# Fitting a helical minibinder to a grapevine protein

The surface this binder covers is a long helical face, lined with leucines, valines and phenylalanines and dotted with charged side chains. It belongs to the BLOC-1-related complex subunit 6 C-terminal helix domain-containing protein of Vitis vinifera. The minibinder has 71 residues and lays two helices along it.

Target sequence: MENLPIMSETLISESDSDPPSTCPQGSPEHPDACRSESKPTELLRALEVVERDSVAIAESFTSLFASLRLALSEVTSSSVDHMRCFNDAAGRLQESALDAATRGNRYINSCLRLNEEMKGVDGLAMQLKILRRNVDALDSGVNRLTRLP

Starting binder: MSSLERRVRRLKRKVDSLEEIASKMRVFGEILKEATAALEGGDPEEADELFEELDDLMDDIEEDVIEHERS

Folding the sequences together gives this model.
């Protein structure tokens, strides 16, 4: 149970007292009963939304991690190939230089690709910040409701 | 009522876990920028050392991801 008054900017207080034009039998004319009854229900709905968002964000982090892991492994493989080219010494200078340039280019391109994948972190961090805010609001609302028993 | 408290507590742990992962990914990005700069500056030995640090950090992040999935 509940968090609603604290999620004021997302879920709670519905700072708008304007009754909608919908006239189904929804609410009585006195919102006090609707307000009293809706706080635990609103808190449960908010909790369900936040739980779903938490799972979605976690799946996004897992997907980004898998992409980063794969991209890093490509960098590591390209580095190993680059270093193997330089181990062959002596009498093959011209061919070794061309091989080294080719593999070095591949190493750089793999690194640039890893940098592109890292751009997703900023977006996820922003989503996570919003999730934290919503969870904290839920926590406050639940604490308030449990103090009222 | 204790069901709601338990679910919120679980969410707090989940978010704490994700924040740790995000923090380590940010550190990963900082080290990656240094490694990229070393490559562009023609110092592949420095870049290789930094990518070894990134490998270690990736293993650390993996442990956190696995722990998050189990929570």
């Amino acid at each position: 149970m509940e968090n609603l008054p604290i999620m004021s900017e997302t879920l709670i207080s519905e700072s708008d007292s304007d009754p909608p034009s919908t006239c189904p039998q929804g609410s009585p004319e006195h919102p006090d009963a609707c307000r009293s009854e809706s706080k635990p229900t609103e808190l449960l709905r908010a909790l369900e939304v936040v739980e779903r968002d938490s799972v979605a964000i976690a799946e996004s982090f897992t997907s980004l991690f898998a992409s980063l892991r794969l991209a890093l492994s490509e960098v590591t493989s390209s580095s190993v190939d680059h270093m193997r080219c330089f181990n062959d010494a002596a009498g093959r200078l011209q061919e070794s230089a061309l091989d080294a340039a080719t593999r070095g280019n591949r190493y750089i391109n793999s690194c640039l690709r890893l940098n592109e994948e890292m751009k997703g972190v900023d977006g996820l961090a922003m989503q996570l910040k919003i999730l934290r805010r919503n969870v904290d609001a839920l926590d406050s609302g639940v604490n308030r409701l449990t103090r009222l028993p | 009522m204790s069901s709601l408290e338990r679910r919120v507590r679980r969410l707090k742990r989940k978010v704490d876990s994700l924040e740790e992962i995000a923090s380590k990914m940010r550190v990963f990005g900082e080290i990656l920028k240094e490694a990229t700069a070393a490559l562009e500056g023609g110092d592949p030995e420095e870049a290789d050392e930094l990518f070894e640090e990134l490998d270690d950090l990736m293993d650390d992040i993996e442990e956190d991801v696995i722990e998050h999935e189990r929570s």

All structures and outcomes here come from computation, not from experiment. Each design adds mutations to the best binder so far, called the template, and is compared with it.

## Design 1

Q: Is the interaction with the target likely to be reinforced by E5D+L18Y?

A: No, it is likely undermined. Binder E5 hydrogen-bonds to target T146, and the shorter aspartate loses that bond. Y18 keeps the leucine's target neighbours, A58, F61 and L128, but its bulk and hydroxyl may suit that greasy spot poorly. The template stays.

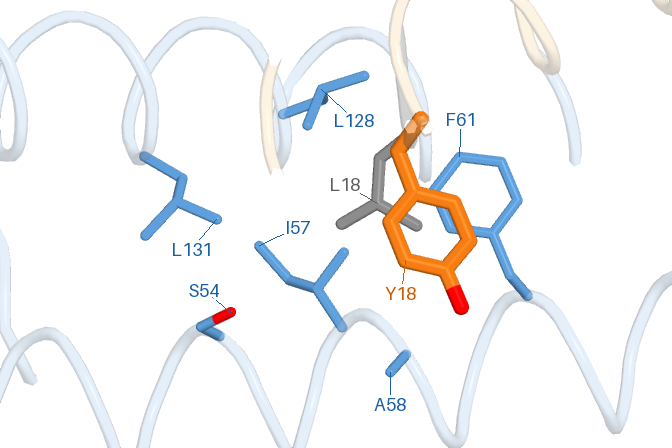
L18Y near target A58, F61 and L128, with the old side chain gray, the new one orange and target residues blue. Here and below, any dashes link polar atoms that lie close in one sampled model; some don't hold up in repeat predictions, and the text doesn't count them.

## Design 2

Q: Would R7W+T36F make the binder better?

A: Probably not; it looks unchanged. W7 trades a salt bridge to target E51 for a hydrogen bond, while binder R10 picks up the bridge, perhaps compensating. F36 rests against target C111 and N115 but lacks the threonine's hydrogen bond. Neither mutation is kept.

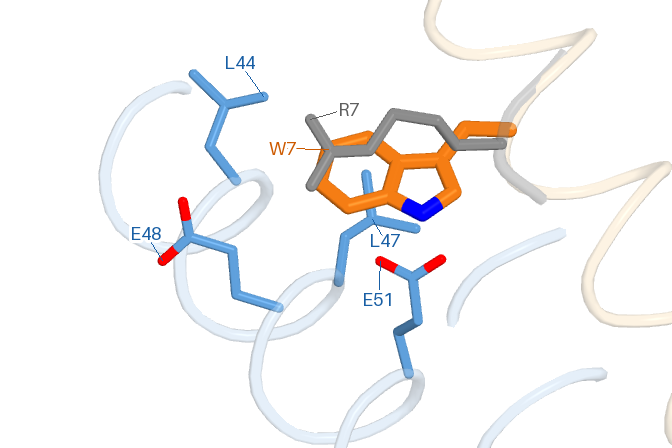
R7W beside target L44, L47, E48 and E51.

## Design 3

Q: What does E5N+E19R do to complex formation?

A: Complex formation is predicted to be disfavoured. N5 loses the hydrogen bond to target T146. R19 replaces the salt bridge to target R132 with a like charge, and binder K12 also ends up near that arginine. Repulsion is a plausible cost, and the template stands.

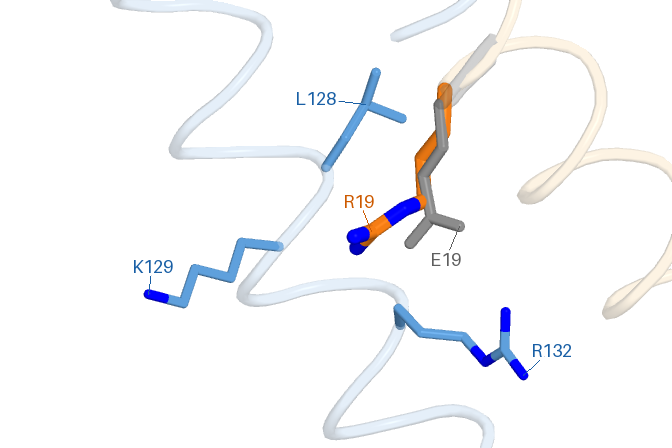
E19R with target L128, K129 and R132.

## Design 4

Q: If the template acquires L18F+E19R, which way would binding move?

A: Sharply downward, most likely. The binder can no longer be placed reliably, so there are no new contacts to read. A ring may crowd the space L18 fills between target A58, F61 and L128, while R19 again removes the acid that pairs with target R132. Both are dropped.

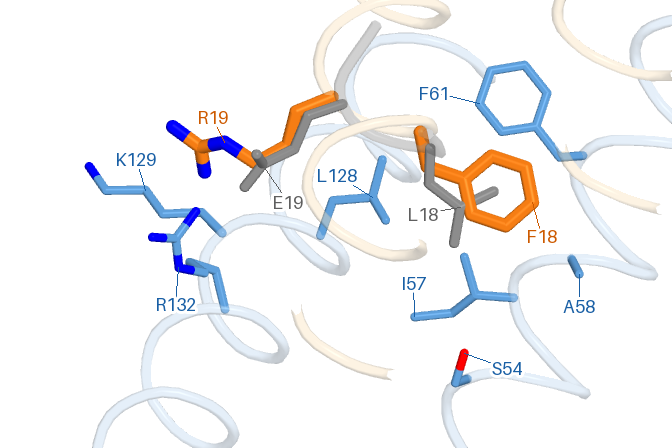
L18F+E19R among target A58, F61, L128 and R132.

## Design 5

Q: Would K12F+E45D help or hurt the interaction?

A: Help, and by a large predicted margin. Position 12 gives up its salt bridge to target D139, but the phenylalanine lies against both D139 and V135, plausibly burying more nonpolar surface. Position 45 has no lasting target contact before or after, although its contribution cannot be excluded. This becomes the template.

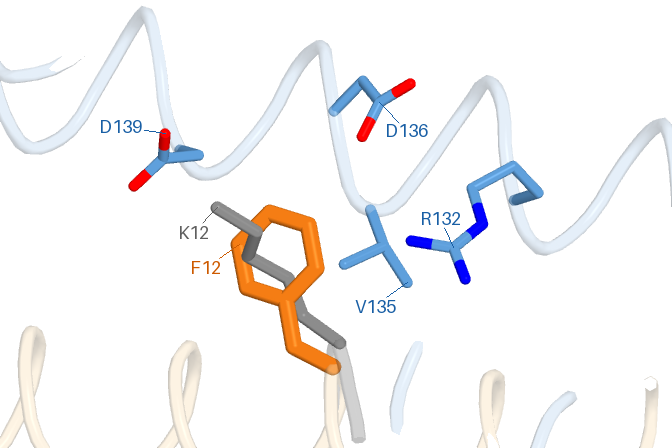
K12F beside target R132, V135, D136 and D139.

## Design 6

Q: Is M25F+M58L tolerated without loss of affinity?

A: Yes, and predicted affinity even improves. F25 keeps the methionine's contacts with target F61, F65 and V121 and adds L64 and L68, so the ring seems to fill this hydrophobic patch more fully. L58 retains target F65, L68, R69 and L72, losing a backbone hydrogen bond to R69. Both mutations join the template.

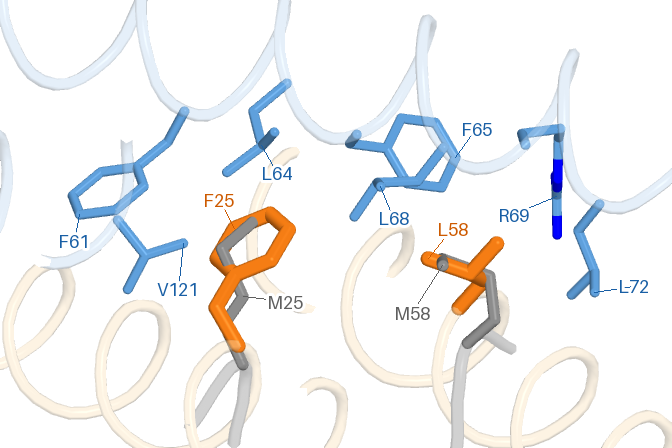
M25F+M58L against target F61, L64, F65, L68, R69, L72 and V121.

## Design 7

Q: Is L4E+D55E likely to reinforce the interaction?

A: No, it is likely to be badly undermined. Binder L4 touches target V142; the glutamate puts a charge among V142, L44 and L47, probably an uncomfortable setting. E55 stays against target L72 and gains a hydrogen bond to T76, but the pair is discarded.

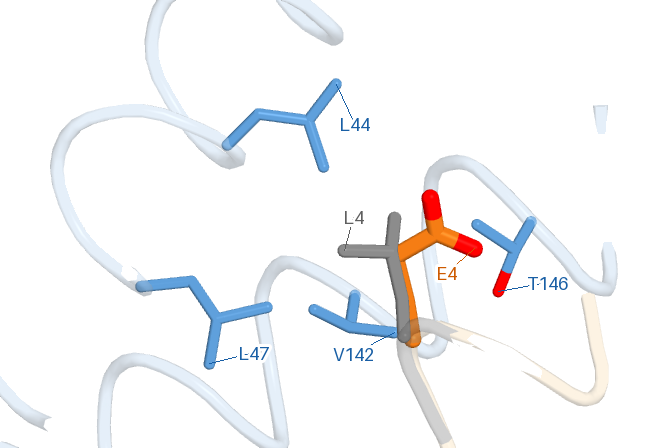
L4E among target L44, L47, V142 and T146.

## Design 8

Q: Would S23D+R26Q make the binder better?

A: Probably not; it looks about the same. Position 23 has no persistent target contact either way. R26 grazes target A125, and the glutamine only brushes A125, V121 and D122. These positions appear peripheral, and the template is unchanged.

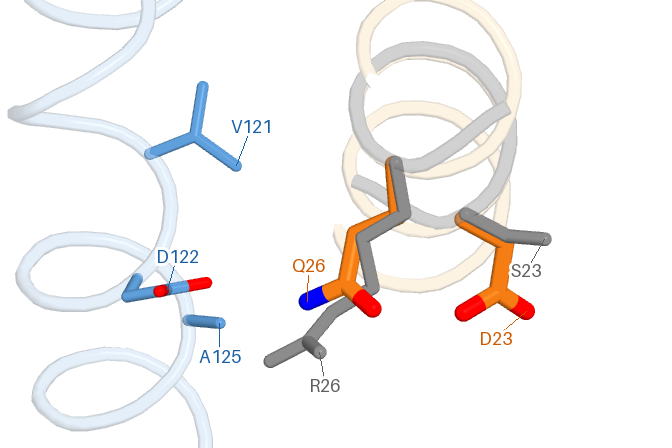
R26Q+S23D, with target V121, D122 and A125.

## Design 9

Q: How does P44F+H68F affect complex formation?

A: It is predicted to be strongly disfavoured. F44 reaches target Y107, where the proline had no stable contact, and F68 sits more firmly on target A58. Those gains don't explain the drop, though binder M1 and V65 lose contacts elsewhere. Removing the proline may disturb the start of the second helix. Neither is kept.

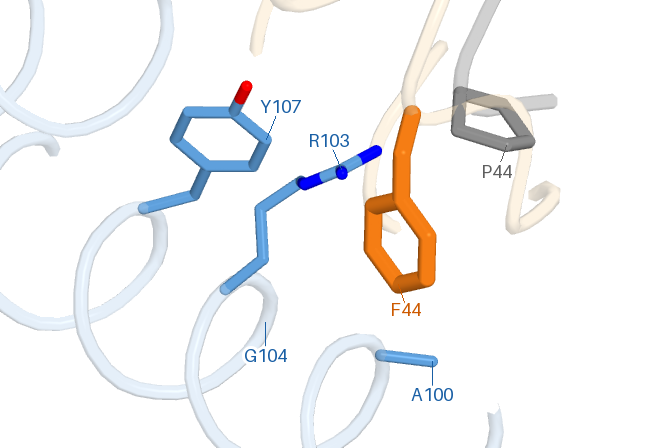
P44F near target A100, R103, G104 and Y107.

## Design 10

Q: Suppose the template acquires P44F+D55E: where would binding go?

A: Steeply downward, most likely. This time F44 finds no lasting partner, while E55 adds contact and a hydrogen bond with target T76. Again the contacts offer no explanation. Both mutations have appeared in other poor designs, but neither alone, so the blame is unresolved. The template stays.

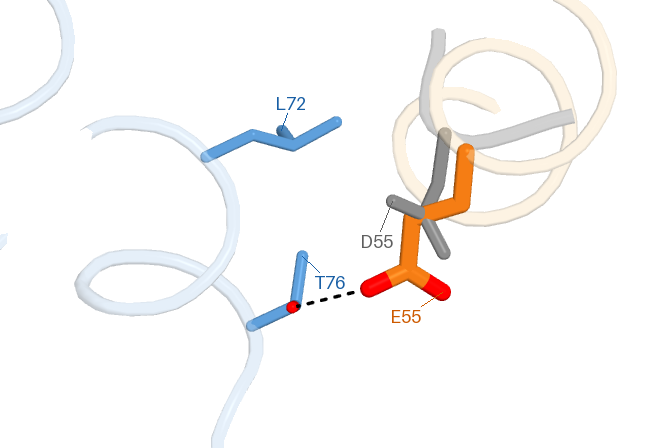
D55E beside target L72 and T76.

## Design 11

Q: Would V8R+D16E help or hurt?

A: Hurt, and the predicted loss is large. Where valine simply touched target D139, R8 forms a salt bridge with it and a hydrogen bond to N143. However, the longer E16 loses the aspartate's salt bridge to target R132. That loss, or crowding by the arginine, may outweigh the new bonds. Both are set aside.

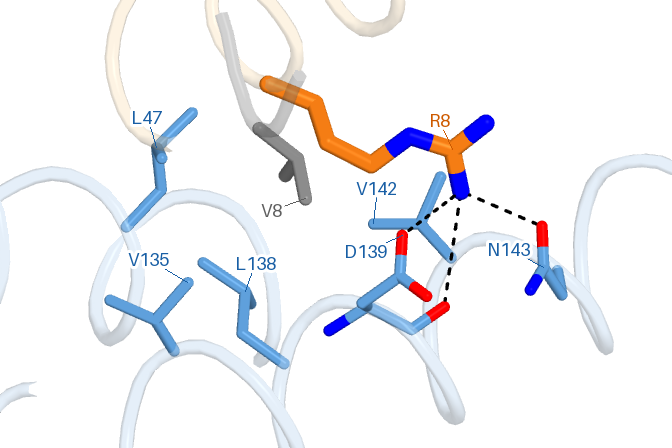
V8R near target L138, D139, V142 and N143.

## Design 12

Q: Is E5R+L32Q tolerated without loss of affinity?

A: Yes, with predicted affinity about level. R5 leaves target T146 for L148, and Q32 keeps target L114 while losing N115. The hydrogen bond from position 5 thus looks dispensable, which casts doubt on it as the cause in designs 1 and 3. With no gain, the template remains.

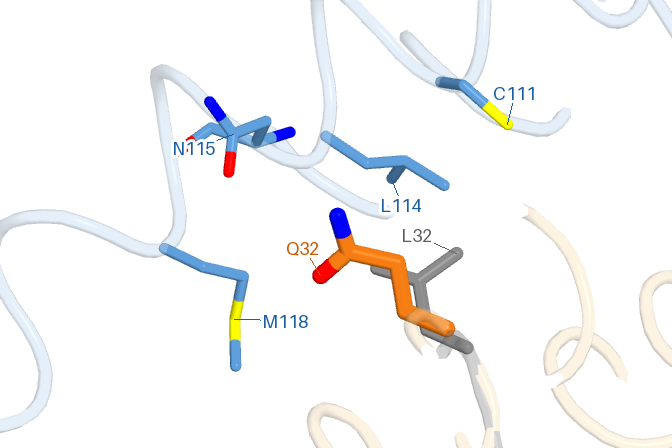
L32Q with target C111, L114, N115 and M118.

## Design 13

Q: Is A22N+G29A likely to strengthen the interaction?

A: No, it is likely weakened. Binder A22 sits against target F61; asparagine also reaches A125 and L128, but brings a polar amide into nonpolar surroundings, a possible penalty. Position 29 only skims target M118 either way. The pair is not carried forward.

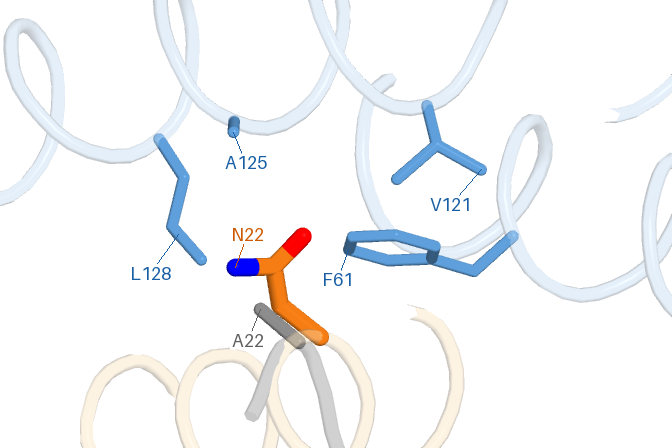
A22N among target F61, V121, A125 and L128.

## Design 14

Q: Would L11A+E19Q improve the binder?

A: Probably not; it looks much worse. Binder L11 nestles against target V50, E51 and V135, whereas alanine hardly reaches the target and probably leaves a gap. Q19 reduces the salt bridge with target R132 to a hydrogen bond. Either could be costly, and neither is kept.

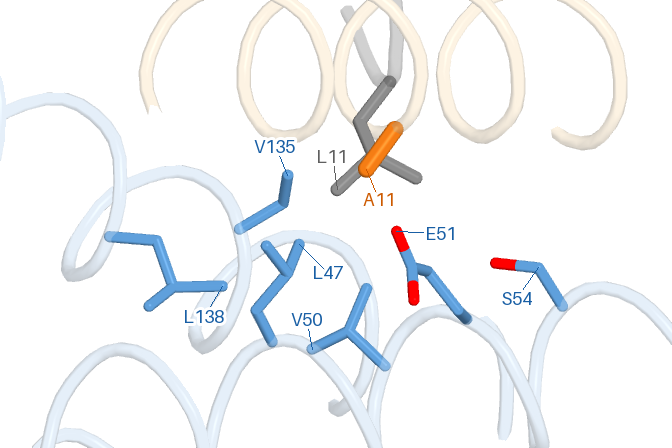
L11A with target L47, V50, E51, V135 and L138.

## Design 15

Q: What is the outcome of F28I+F51L for complex formation?

A: It is predicted to be heavily disfavoured, and no trustworthy bound arrangement emerges. In the template, binder F28 meets target L68 and M118, and binder F51 meets target L72, V75 and C111. Smaller side chains may underfill these sites or weaken the binder's own core. Both rings stay.

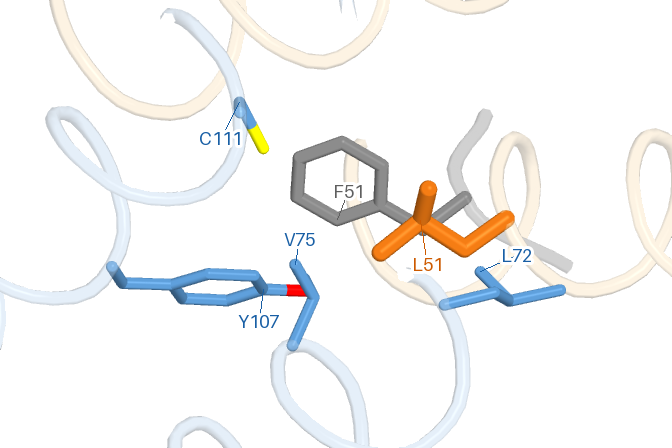
F51L near target L72, V75, Y107 and C111.

## Design 16

Q: With F12W+T36F added to the template, which way would binding move?

A: Far downward, most likely. W12 keeps target V135 and D139 and adds D136. F36 presses closer to target C111 and N115, while binder F51 and L32 lose their respective contacts there. T36F was part of a neutral pair in design 2, which hints that tryptophan is too bulky, though the template has changed since. Both are dropped.

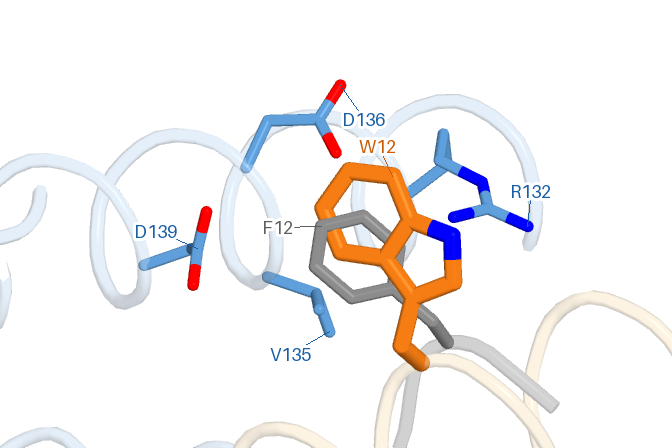
F12W beside target R132, V135, D136 and D139.

## Design 17

Q: Would E19M+L58A help or hurt the interaction?

A: Hurt, severely so in the prediction. M19 still touches target L128 but cannot form the salt bridge to R132. Alanine at binder position 58 keeps target R69 and loses F65, L68 and L72, probably hollowing out the hydrophobic contact. The template holds.

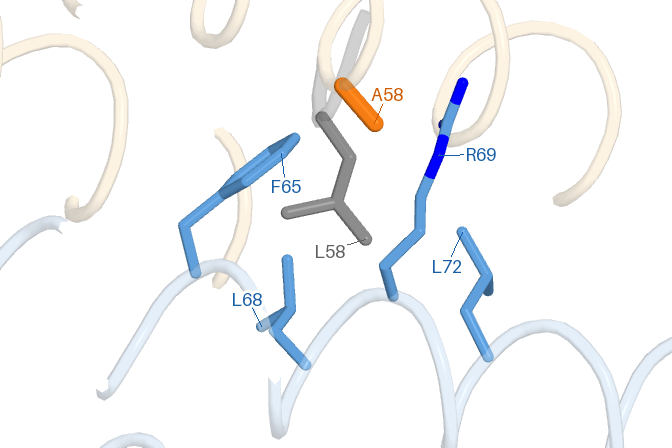
L58A facing target F65, L68, R69 and L72.

## Design 18

Q: Is F12K+L58M tolerated without loss of affinity?

A: Yes, predicted affinity is essentially unchanged. K12 regains the salt bridge to target D139 and gives up V135, while M58 keeps target F65, L68 and R69 but not L72. Undoing these earlier mutations together costs little, which suggests F25 matters and that F12 is not essential alongside it. The template is retained.

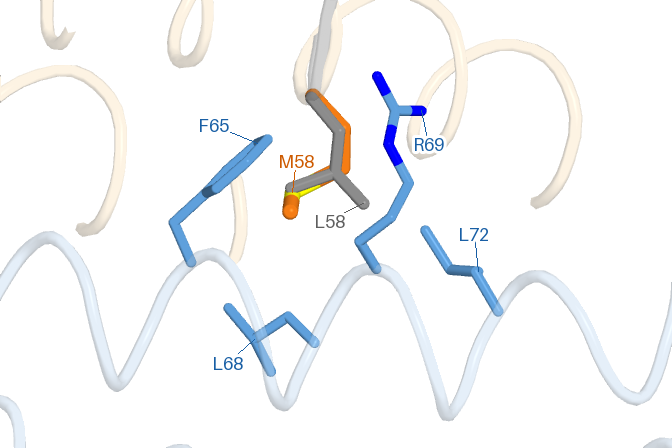
L58M facing target F65, L68, R69 and L72.

## The best design

The best is design 6, carrying K12F+M25F+E45D+M58L. It is predicted to bind far better than the starting binder, with a confidently modelled interface.

Final binder: MSSLERRVRRLFRKVDSLEEIASKFRVFGEILKEATAALEGGDPDEADELFEELDDLLDDIEEDVIEHERS

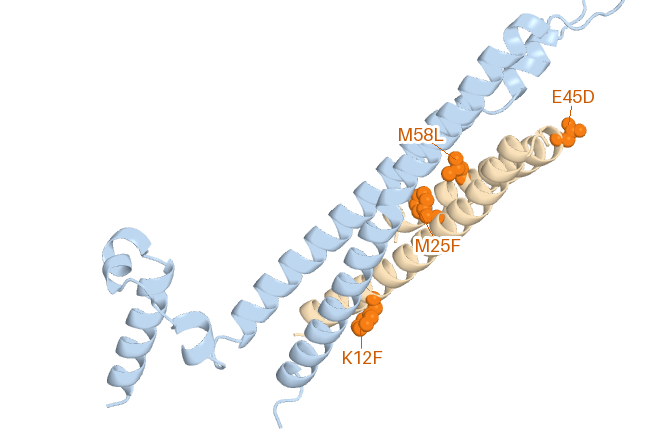
The whole final complex, with the target pale blue, the binder pale orange and side chains that differ from the start as orange spheres.

## What this target wants

Mutations came in pairs, so lessons about single positions are inferences. The predictions favour a continuous hydrophobic stripe on the binder: L4, L11, L18, a small A22, and phenylalanines at 25, 28 and 51. F25 spreads across the target patch formed by F61, L64, F65 and L68. Binder position 58 accepts leucine or methionine, and position 12 accepts phenylalanine or, in the later background, lysine.

Alongside the stripe, they favour binder D16 and E19 paired with target R132; every design that changed either fared worse. Binder D59 and E62 similarly pair with target R69, though they were never varied. Positions 5, 7, 23, 26 and 32 look more forgiving.

The predictions argue against shrinking the hydrophobic anchors, placing polar groups at 4 or 22, or enlarging 8, 18 or F12. Designs with P44F or D55E also fare poorly, for unclear reasons. An extra contact alone is no sign of a better design.